# Mutating a helical minibinder against an SCP2 domain

The target is an SCP2 domain-containing protein from Moraxellaceae.

Target sequence: MAKFLTQDWFTQVNDLTTKAGDLKLPPVIKNLSINLNVTGADGNVSASFYDGVIHQGAKDGALTTLSLDDETLRKVFLERDMGYAMQAFMEGKIRVEGDMGQLMSIQTATPSAEQTQLFKDILAITEI

Starting minibinder: SPDEQFLRFLRSMSEEQQISFIKLLEDRPDLLIRVIEILNKAEDSGDEELKEFVRKLRERAEAKKGSLQETLSEADMKKFEAQMKALNKKYVQ

Here is the predicted structure of the unmutated complex.
Amino acid sequence: MAKFLTQDWFTQVNDLTTKAGDLKLPPVIKNLSINLNVTGADGNVSASFYDGVIHQGAKDGALTTLSLDDETLRKVFLERDMGYAMQAFMEGKIRVEGDMGQLMSIQTATPSAEQTQLFKDILAITEI
Amino acid sequence: SPDEQFLRFLRSMSEEQQISFIKLLEDRPDLLIRVIEILNKAEDSGDEELKEFVRKLRERAEAKKGSLQETLSEADMKKFEAQMKALNKKYVQ
Repeated sequence: MAKFLTQDWFTQVNDLTTKAGDLKLPPVIKNLSINLNVTGADGNVSASFYDGVIHQGAKDGALTTLSLDDETLRKVFLERDMGYAMQAFMEGKIRVEGDMGQLMSIQTATPSAEQTQLFKDILAITEI
Repeated sequence: SPDEQFLRFLRSMSEEQQISFIKLLEDRPDLLIRVIEILNKAEDSGDEELKEFVRKLRERAEAKKGSLQETLSEADMKKFEAQMKALNKKYVQ
């Protein structure tokens, strides 16, 4: 168990991602490149979503940047609650800079079974 | 503004993406009402992308009217009907 968005959490996420191996991502998900500016109780965290997974730190050349709080990030990216995601977006809890098409792909894409299992495993080790 | 960001999102959708989004709204009447409010408040009268989205939304919402009446409070249903009437007038003439 690791507290969400701590160094220990990112280390465990990286270990789980490595163990998962080939995620068999469809092209629309494989091509996503999104930086995440996350605000939380313990300060700001820089992360990114690419190759179908969450990484620590920003990715050079990402097409889109999302600014959101840690609760919204958890609900949207880990729990995959797309109803919550849409509500948060419409309420201004998610601010978008850059290519809006990246959000389209997230909203409509179906993850692989391997990616889905990885995110379940990540949730299982995540403490709020 | 959050409304302008959302309208940019709608304008960027393909036909398949519009259909998929409307299916999400069918399971979330609270979000459906908010989408209709944003469209009614939009300063422009809508471009071809928004007009096509509104046409699809109206058709699906009318088909689901009975389900909405069973799910929504009387106040929310009255608001929904008023907002749909305004949406028709604004986007369909």

Every structure and outcome here comes from computation, and no affinity has been measured. Residues cited from 82 upward are the target's, and lower numbers are the binder's.

The 93-residue binder lays its first three helices over a mostly helical, methionine-rich surface. Helix 1 covers Phe89, Met90 and Met100, helix 2 reaches Met86 and Met104, and helix 3 meets Gly83, Gln87 and Glu91. This is our first working design.

## 1. L31P+R58K

Leu31, in helix 3, rests on Gly83, Met86 and Gln87, while Arg58, in helix 4, has no lasting target contact. Introduced into the binder, L31P+R58K gives a predicted affinity that is severely compromised.

The binder has no reliable placement. Proline, which lacks a backbone NH and can distort helices, is a likelier cause than the conservative lysine.

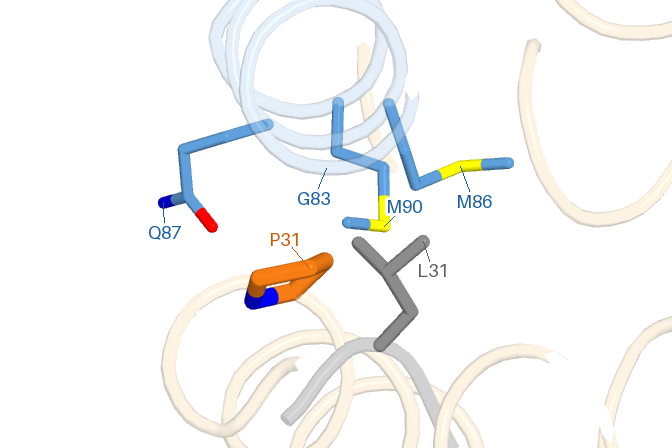
L31P beside target Gly83, Met86, Gln87 and Met90, with the old side chain gray, the new one orange and target residues blue. These views use one predicted model apiece and draw its polar contacts as dashes; the discussion ignores those that don't recur across predictions.

## 2. Q17D+Q18I

In helix 2, Gln17 touches Met104 and Thr108, and Gln18 makes no consistent contact. Once Q17D+Q18I is in the sequence, affinity is expected to be higher, and this becomes the working design.

Asp17 keeps only Met104, Ile18 stays off the target, and Phe21 gains Met104. Helix 2 may settle more favorably, but the contacts do not show which mutation helps.

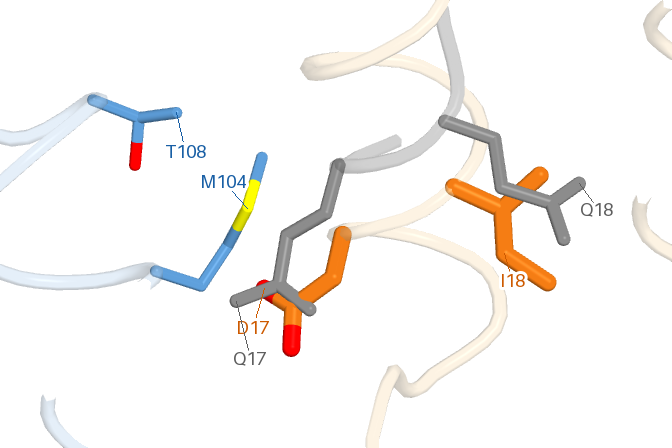
Q17D+Q18I with target Met104 and Thr108.

## 3. F21H+L31P

Phe21, in helix 2, lies against Met86 and Met104, and Leu31 against Met86 and Gln87. It would seem that F21H+L31P leaves predicted affinity far lower.

His21 keeps both methionines, adds Thr108 and hydrogen-bonds to Gln107, while Pro31 meets Gln87 and Met90. The added contacts probably cannot offset a polar ring among methionines, a proline in helix 3, or both.

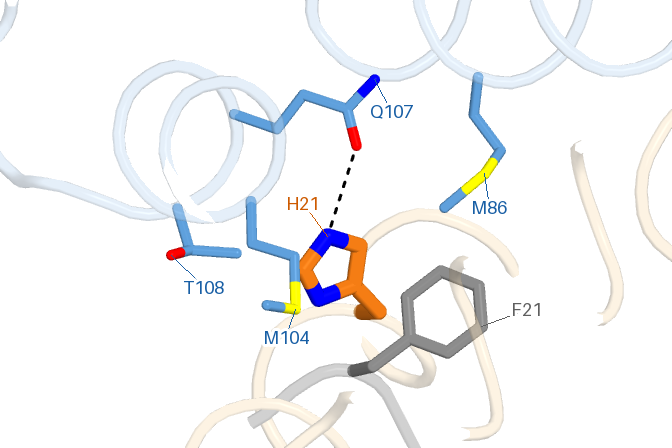
F21H with target Met86, Met104, Gln107 and Thr108.

## 4. F6Y+V35M

Phe6, in helix 1, sits on Phe89 and Met90, and Val35, in helix 3, also touches Met90. For F6Y+V35M, modelled binding is much weaker.

Tyr6 retains the same partners, but Met35 only grazes Met90. The tyrosine hydroxyl may be costly to bury, and flexible methionine may fit less snugly than valine.

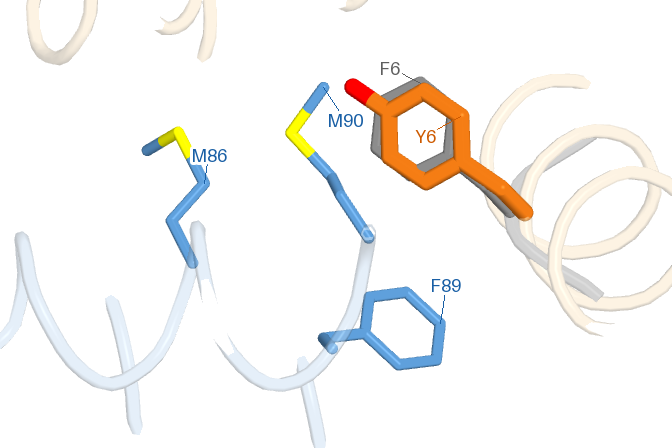
F6Y with target Met86, Phe89 and Met90.

## 5. Q5M+F9P

In helix 1, Gln5 contacts Phe89 and Val96 and hydrogen-bonds to the backbone of Ile94 and Val96. Phe9 nestles among Met86, Phe89, Met100, Leu103 and Met104. Due to Q5M+F9P, the predicted interaction is badly undermined.

No convincing complex emerges. Methionine cannot reproduce glutamine's hydrogen bonds, and proline removes the ring while probably bending the helix, so either could be responsible.

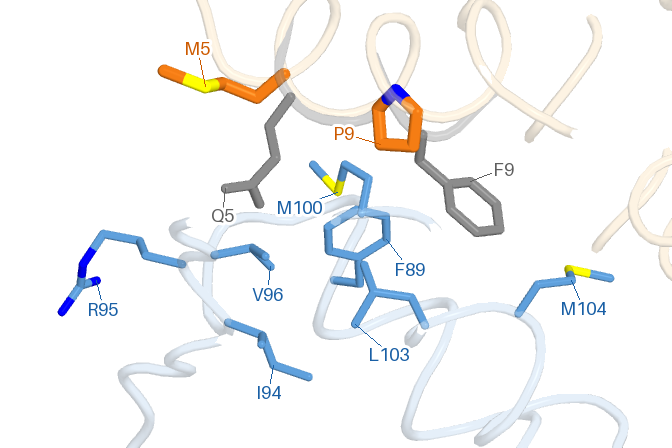
Q5M+F9P laid onto the earlier pose, with target residues including Phe89, Ile94, Val96 and Met100.

## 6. F9S+S20Y

Phe9 occupies that same hydrophobic patch, while Ser20, in helix 2, brushes Met104 and Thr108. Introduced together, F9S+S20Y gives a sharply reduced predicted affinity.

The binding mode becomes uncertain. Small, polar serine would leave the patch uncovered, and bulky tyrosine might crowd its edge.

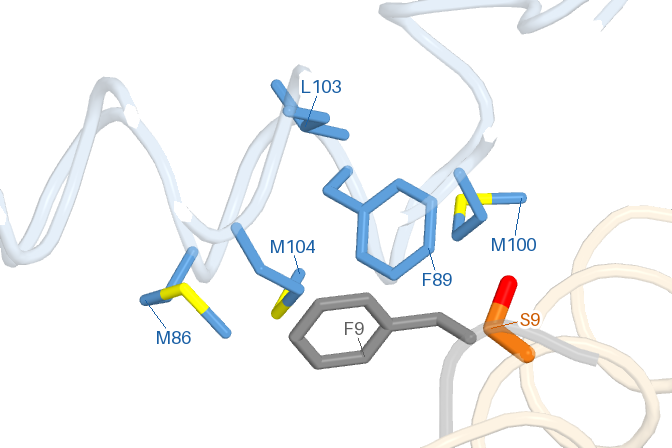
F9S with target Met86, Phe89, Met100, Leu103 and Met104.

## 7. F6Y+L31N

Phe6 contacts Phe89 and Met90, and Leu31 contacts Met86 and Gln87. With F6Y+L31N in the sequence, affinity is expected to be far lower.

Tyr6 again keeps its partners, Asn31 trades Gln87 for Met90, and Phe9 loses Met86. Both mutations bring polar groups to nonpolar surface, where shedding water probably goes unrewarded.

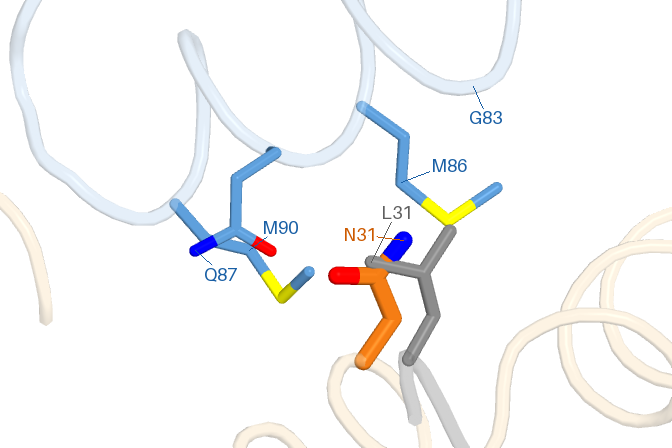
L31N with target Gly83, Met86, Gln87 and Met90.

## 8. S12A+L31V

Ser12, in helix 1, skims Met100, and Leu31 leans on Met86 and Gln87. It would seem that S12A+L31V leaves computed affinity lower.

Ala12 remains marginal, Val31 exchanges Gln87 for Met90, and Phe21 loses Met104. Valine is hydrophobic but shorter than leucine and less suited to helices, suggesting that shape matters here too.

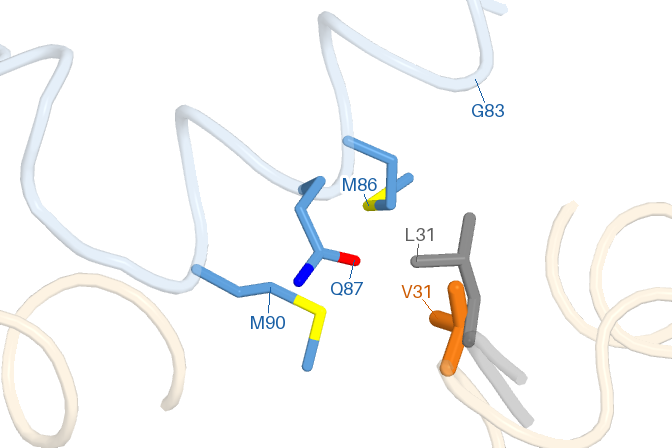
L31V with target Gly83, Met86, Gln87 and Met90.

## 9. L24F+R28H

Leu24, in helix 2, now touches Gln107, and Arg28, in the following loop, touches Gly83. For L24F+R28H, predicted binding is stronger. This becomes the working design, with Q17D+Q18I retained.

Phe24 covers Met82, Gly83 and Met86, while His28 scarcely reaches Gly83. Ser12 and Ser20 settle against Met100 and Thr108 respectively, although Phe21 loses Met104. Glycine's lack of a side chain plausibly leaves room for a flat ring between the methionines, but histidine may contribute too.

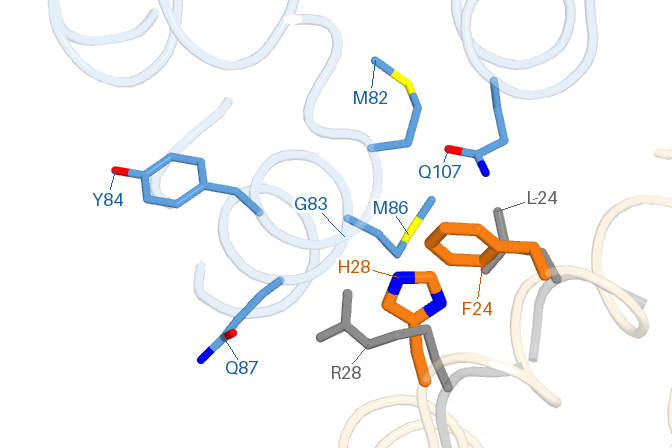
L24F+R28H with target residues including Met82, Gly83, Met86 and Gln107.

## 10. M13F+L31P

Met13, in the loop after helix 1, contacts Met104, and Leu31 covers Gly83, Met86 and Gln87. Due to M13F+L31P, the modelled interaction is greatly weakened.

The binder finds no dependable position. Pro31 again accompanies a large loss, so the effect of the stiffer Phe13 is unclear.

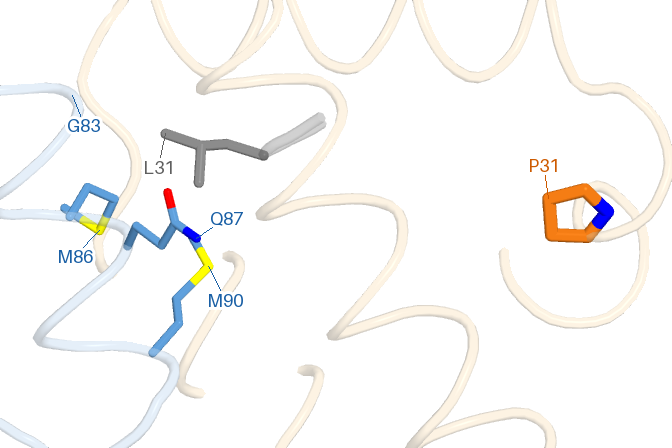
L31P laid onto the earlier pose, with target Gly83, Met86, Gln87 and Met90.

## 11. F9S+L31K

Phe9 and Leu31 both touch Met86, with Phe9 extending across to Leu103 and Met104. In this binder, F9S+L31K gives a predicted affinity that is heavily compromised.

No trustworthy arrangement is found. Replacing a ring with a hydroxyl and a leucine with a charge probably strips hydrophobic cover from both sides of Met86.

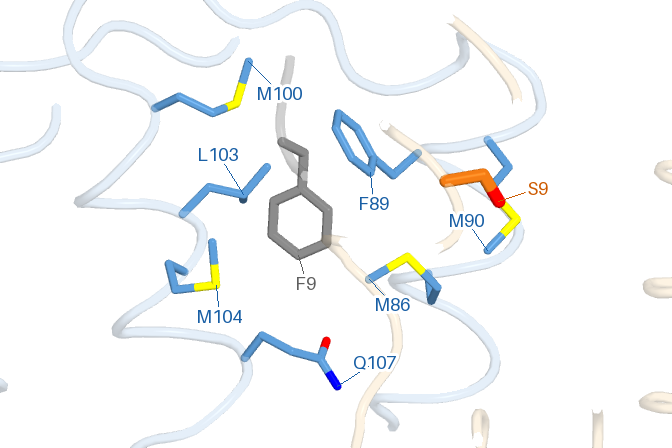
F9S laid onto the earlier pose, with target residues including Met86, Phe89, Leu103 and Met104.

## 12. F24R+V35T

Phe24 spans Met82, Gly83 and Met86, and Val35 meets Met90. Once F24R+V35T is in place, affinity is expected to be lower.

Arg24 keeps both methionines and hydrogen-bonds to the Gln107 backbone, but leaves Gly83. Thr35 hardly touches Met90. Leu25 gains Met86, while Phe9 loses it and Ser12 loses Met100. The new bond apparently does not repay the lost nonpolar packing.

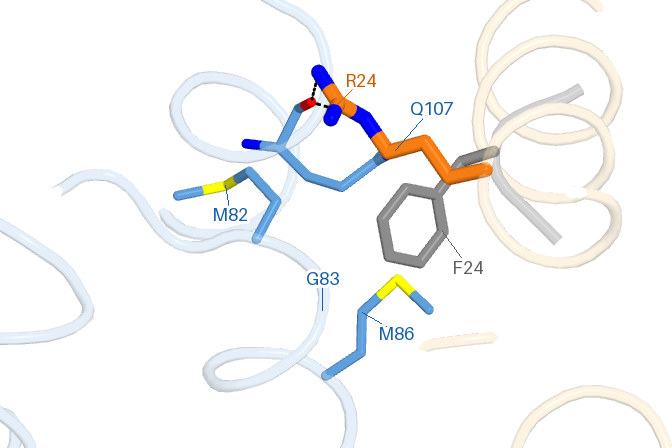
F24R with target Met82, Gly83, Met86 and Gln107.

## 13. P2W+M13F

Pro2, at the start of helix 1, sits against Glu91 and Gly92, and Met13 against Met104. It would seem that P2W+M13F leaves predicted affinity much lower.

The binder's placement is unresolved. Both replacements are aromatic and may be too bulky for sites held by compact proline and pliable methionine.

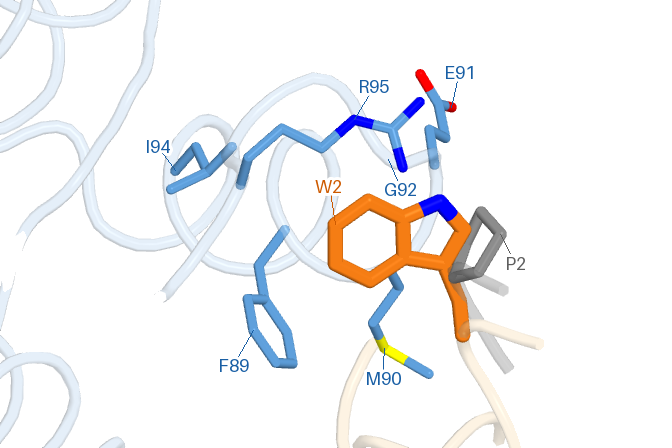
P2W with target residues including Met90, Glu91 and Gly92.

## 14. F6Y+F24I

Phe6 now touches Met86 as well as Phe89 and Met90, and Phe24 covers Met82, Gly83 and Met86. For F6Y+F24I, computed binding is far weaker.

Tyr6 loses Met86, and Ile24 abandons the ring's partners, only brushing Gln107 and Thr108. Isoleucine probably lacks the ring's reach, although Tyr6 has also accompanied large losses without it.

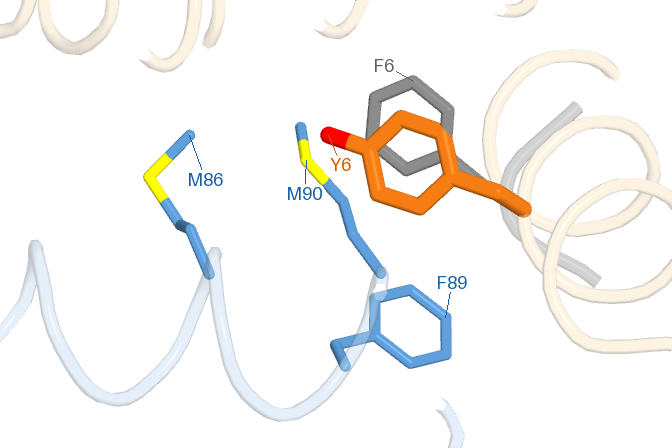
F6Y with target Met86, Phe89 and Met90.

## 15. P2E+F6L

Pro2 abuts Glu91 and Gly92, and Phe6 lies on Met86, Phe89 and Met90. Due to P2E+F6L, the predicted interaction is seriously undermined.

No well-defined complex results. Glu2 could repel the target's Glu91, while leucine offers less surface than phenylalanine and no aromatic contact with Phe89.

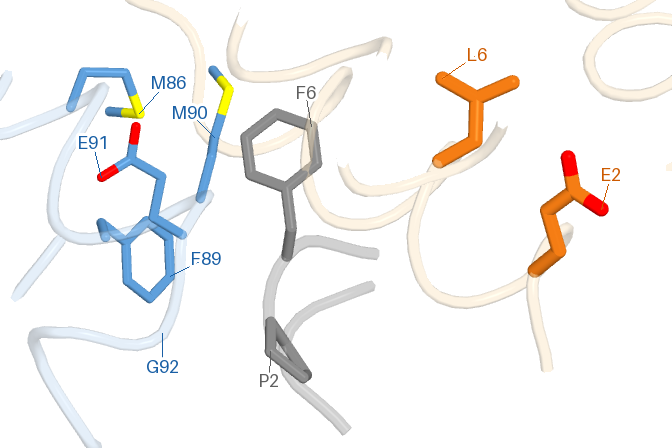
P2E+F6L laid onto the earlier pose, with target Met86, Phe89, Met90, Glu91 and Gly92.

## 16. F6N+S12Q

Along helix 1, Phe6 covers Met86, Phe89 and Met90, and Ser12 touches Met100. Introduced into the binder, F6N+S12Q gives a greatly diminished predicted affinity.

Asn6 keeps only Met90, hydrogen-bonding to its backbone, and Gln12 stays on Met100. Gln5 and Arg8 gain hydrogen bonds to the backbone of Phe89 and Val96 respectively, but Phe9 loses Leu103 and Ser20 loses Thr108. Extra polar bonds again seem a poor substitute for a buried ring.

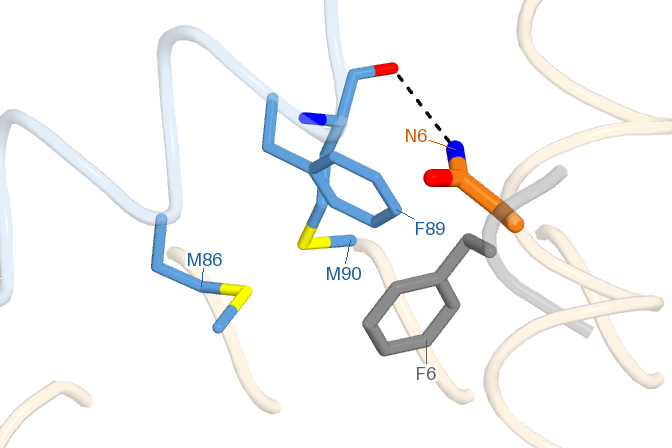
F6N with target Met86, Phe89 and Met90.

## 17. R8Q+F21L

Arg8, in helix 1, lies along Met100, and Phe21 rests on Met86. Once R8Q+F21L is in the sequence, affinity is expected to be lower.

Gln8 only grazes Met100, and Leu21 makes faint contact with Met86 and Met104. Phe9 loses Met86 and Met100, and Ser12 loses Met100. The smaller side chains probably loosen packing across neighboring positions.

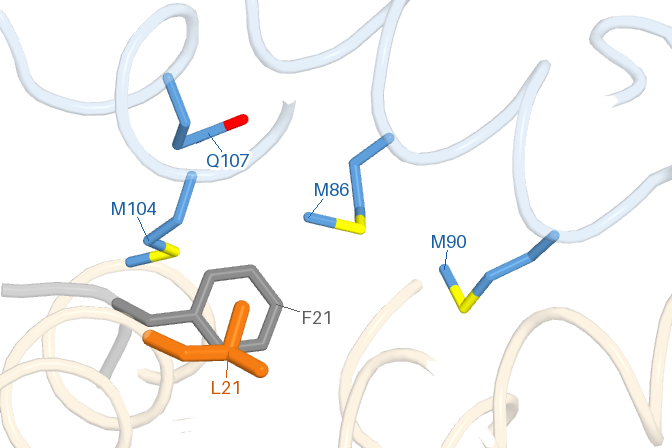
F21L with target Met86, Met90, Met104 and Gln107.

## What the predictions favor

The best design is design 9, carrying Q17D+Q18I+L24F+R28H. Its interface is confidently modelled, and its predicted binding is far stronger than the starting design's.

Final sequence: SPDEQFLRFLRSMSEEDIISFIKFLEDHPDLLIRVIEILNKAEDSGDEELKEFVRKLRERAEAKKGSLQETLSEADMKKFEAQMKALNKKYVQ

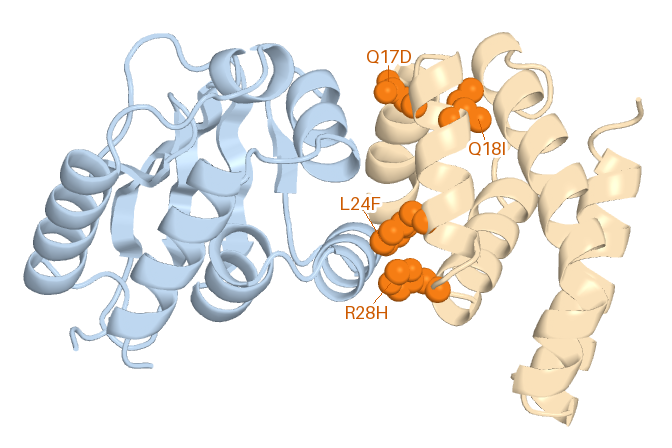
The final complex, with the target pale blue, the binder pale orange and side chains that differ from the start as orange spheres.

Because mutations came in pairs, single-position preferences are inferences. The predictions favor close hydrophobic cover of the target's methionine-rich face: Phe6 on Met86, Phe89 and Met90, Phe9 extending to Met100, Leu103 and Met104, Phe21 on Met86, and Phe24 across Met82 and Gly83. Leu31 and Val35 complete the cover around Met86 and Met90.

At the margins, they favor compact Pro2, Gln5 for bonding to the target backbone, and the long side chains of Arg8 and Met13. Asp17, Ile18 and His28 belong to the favored design without a clear individual role.

They disfavor proline at 9 or 31, added bulk at 2 and 13 together, and smaller or more polar replacements for the phenylalanines and Leu31, even tyrosine at 6. On this surface, new hydrogen bonds are not predicted to make up for lost hydrophobic fit.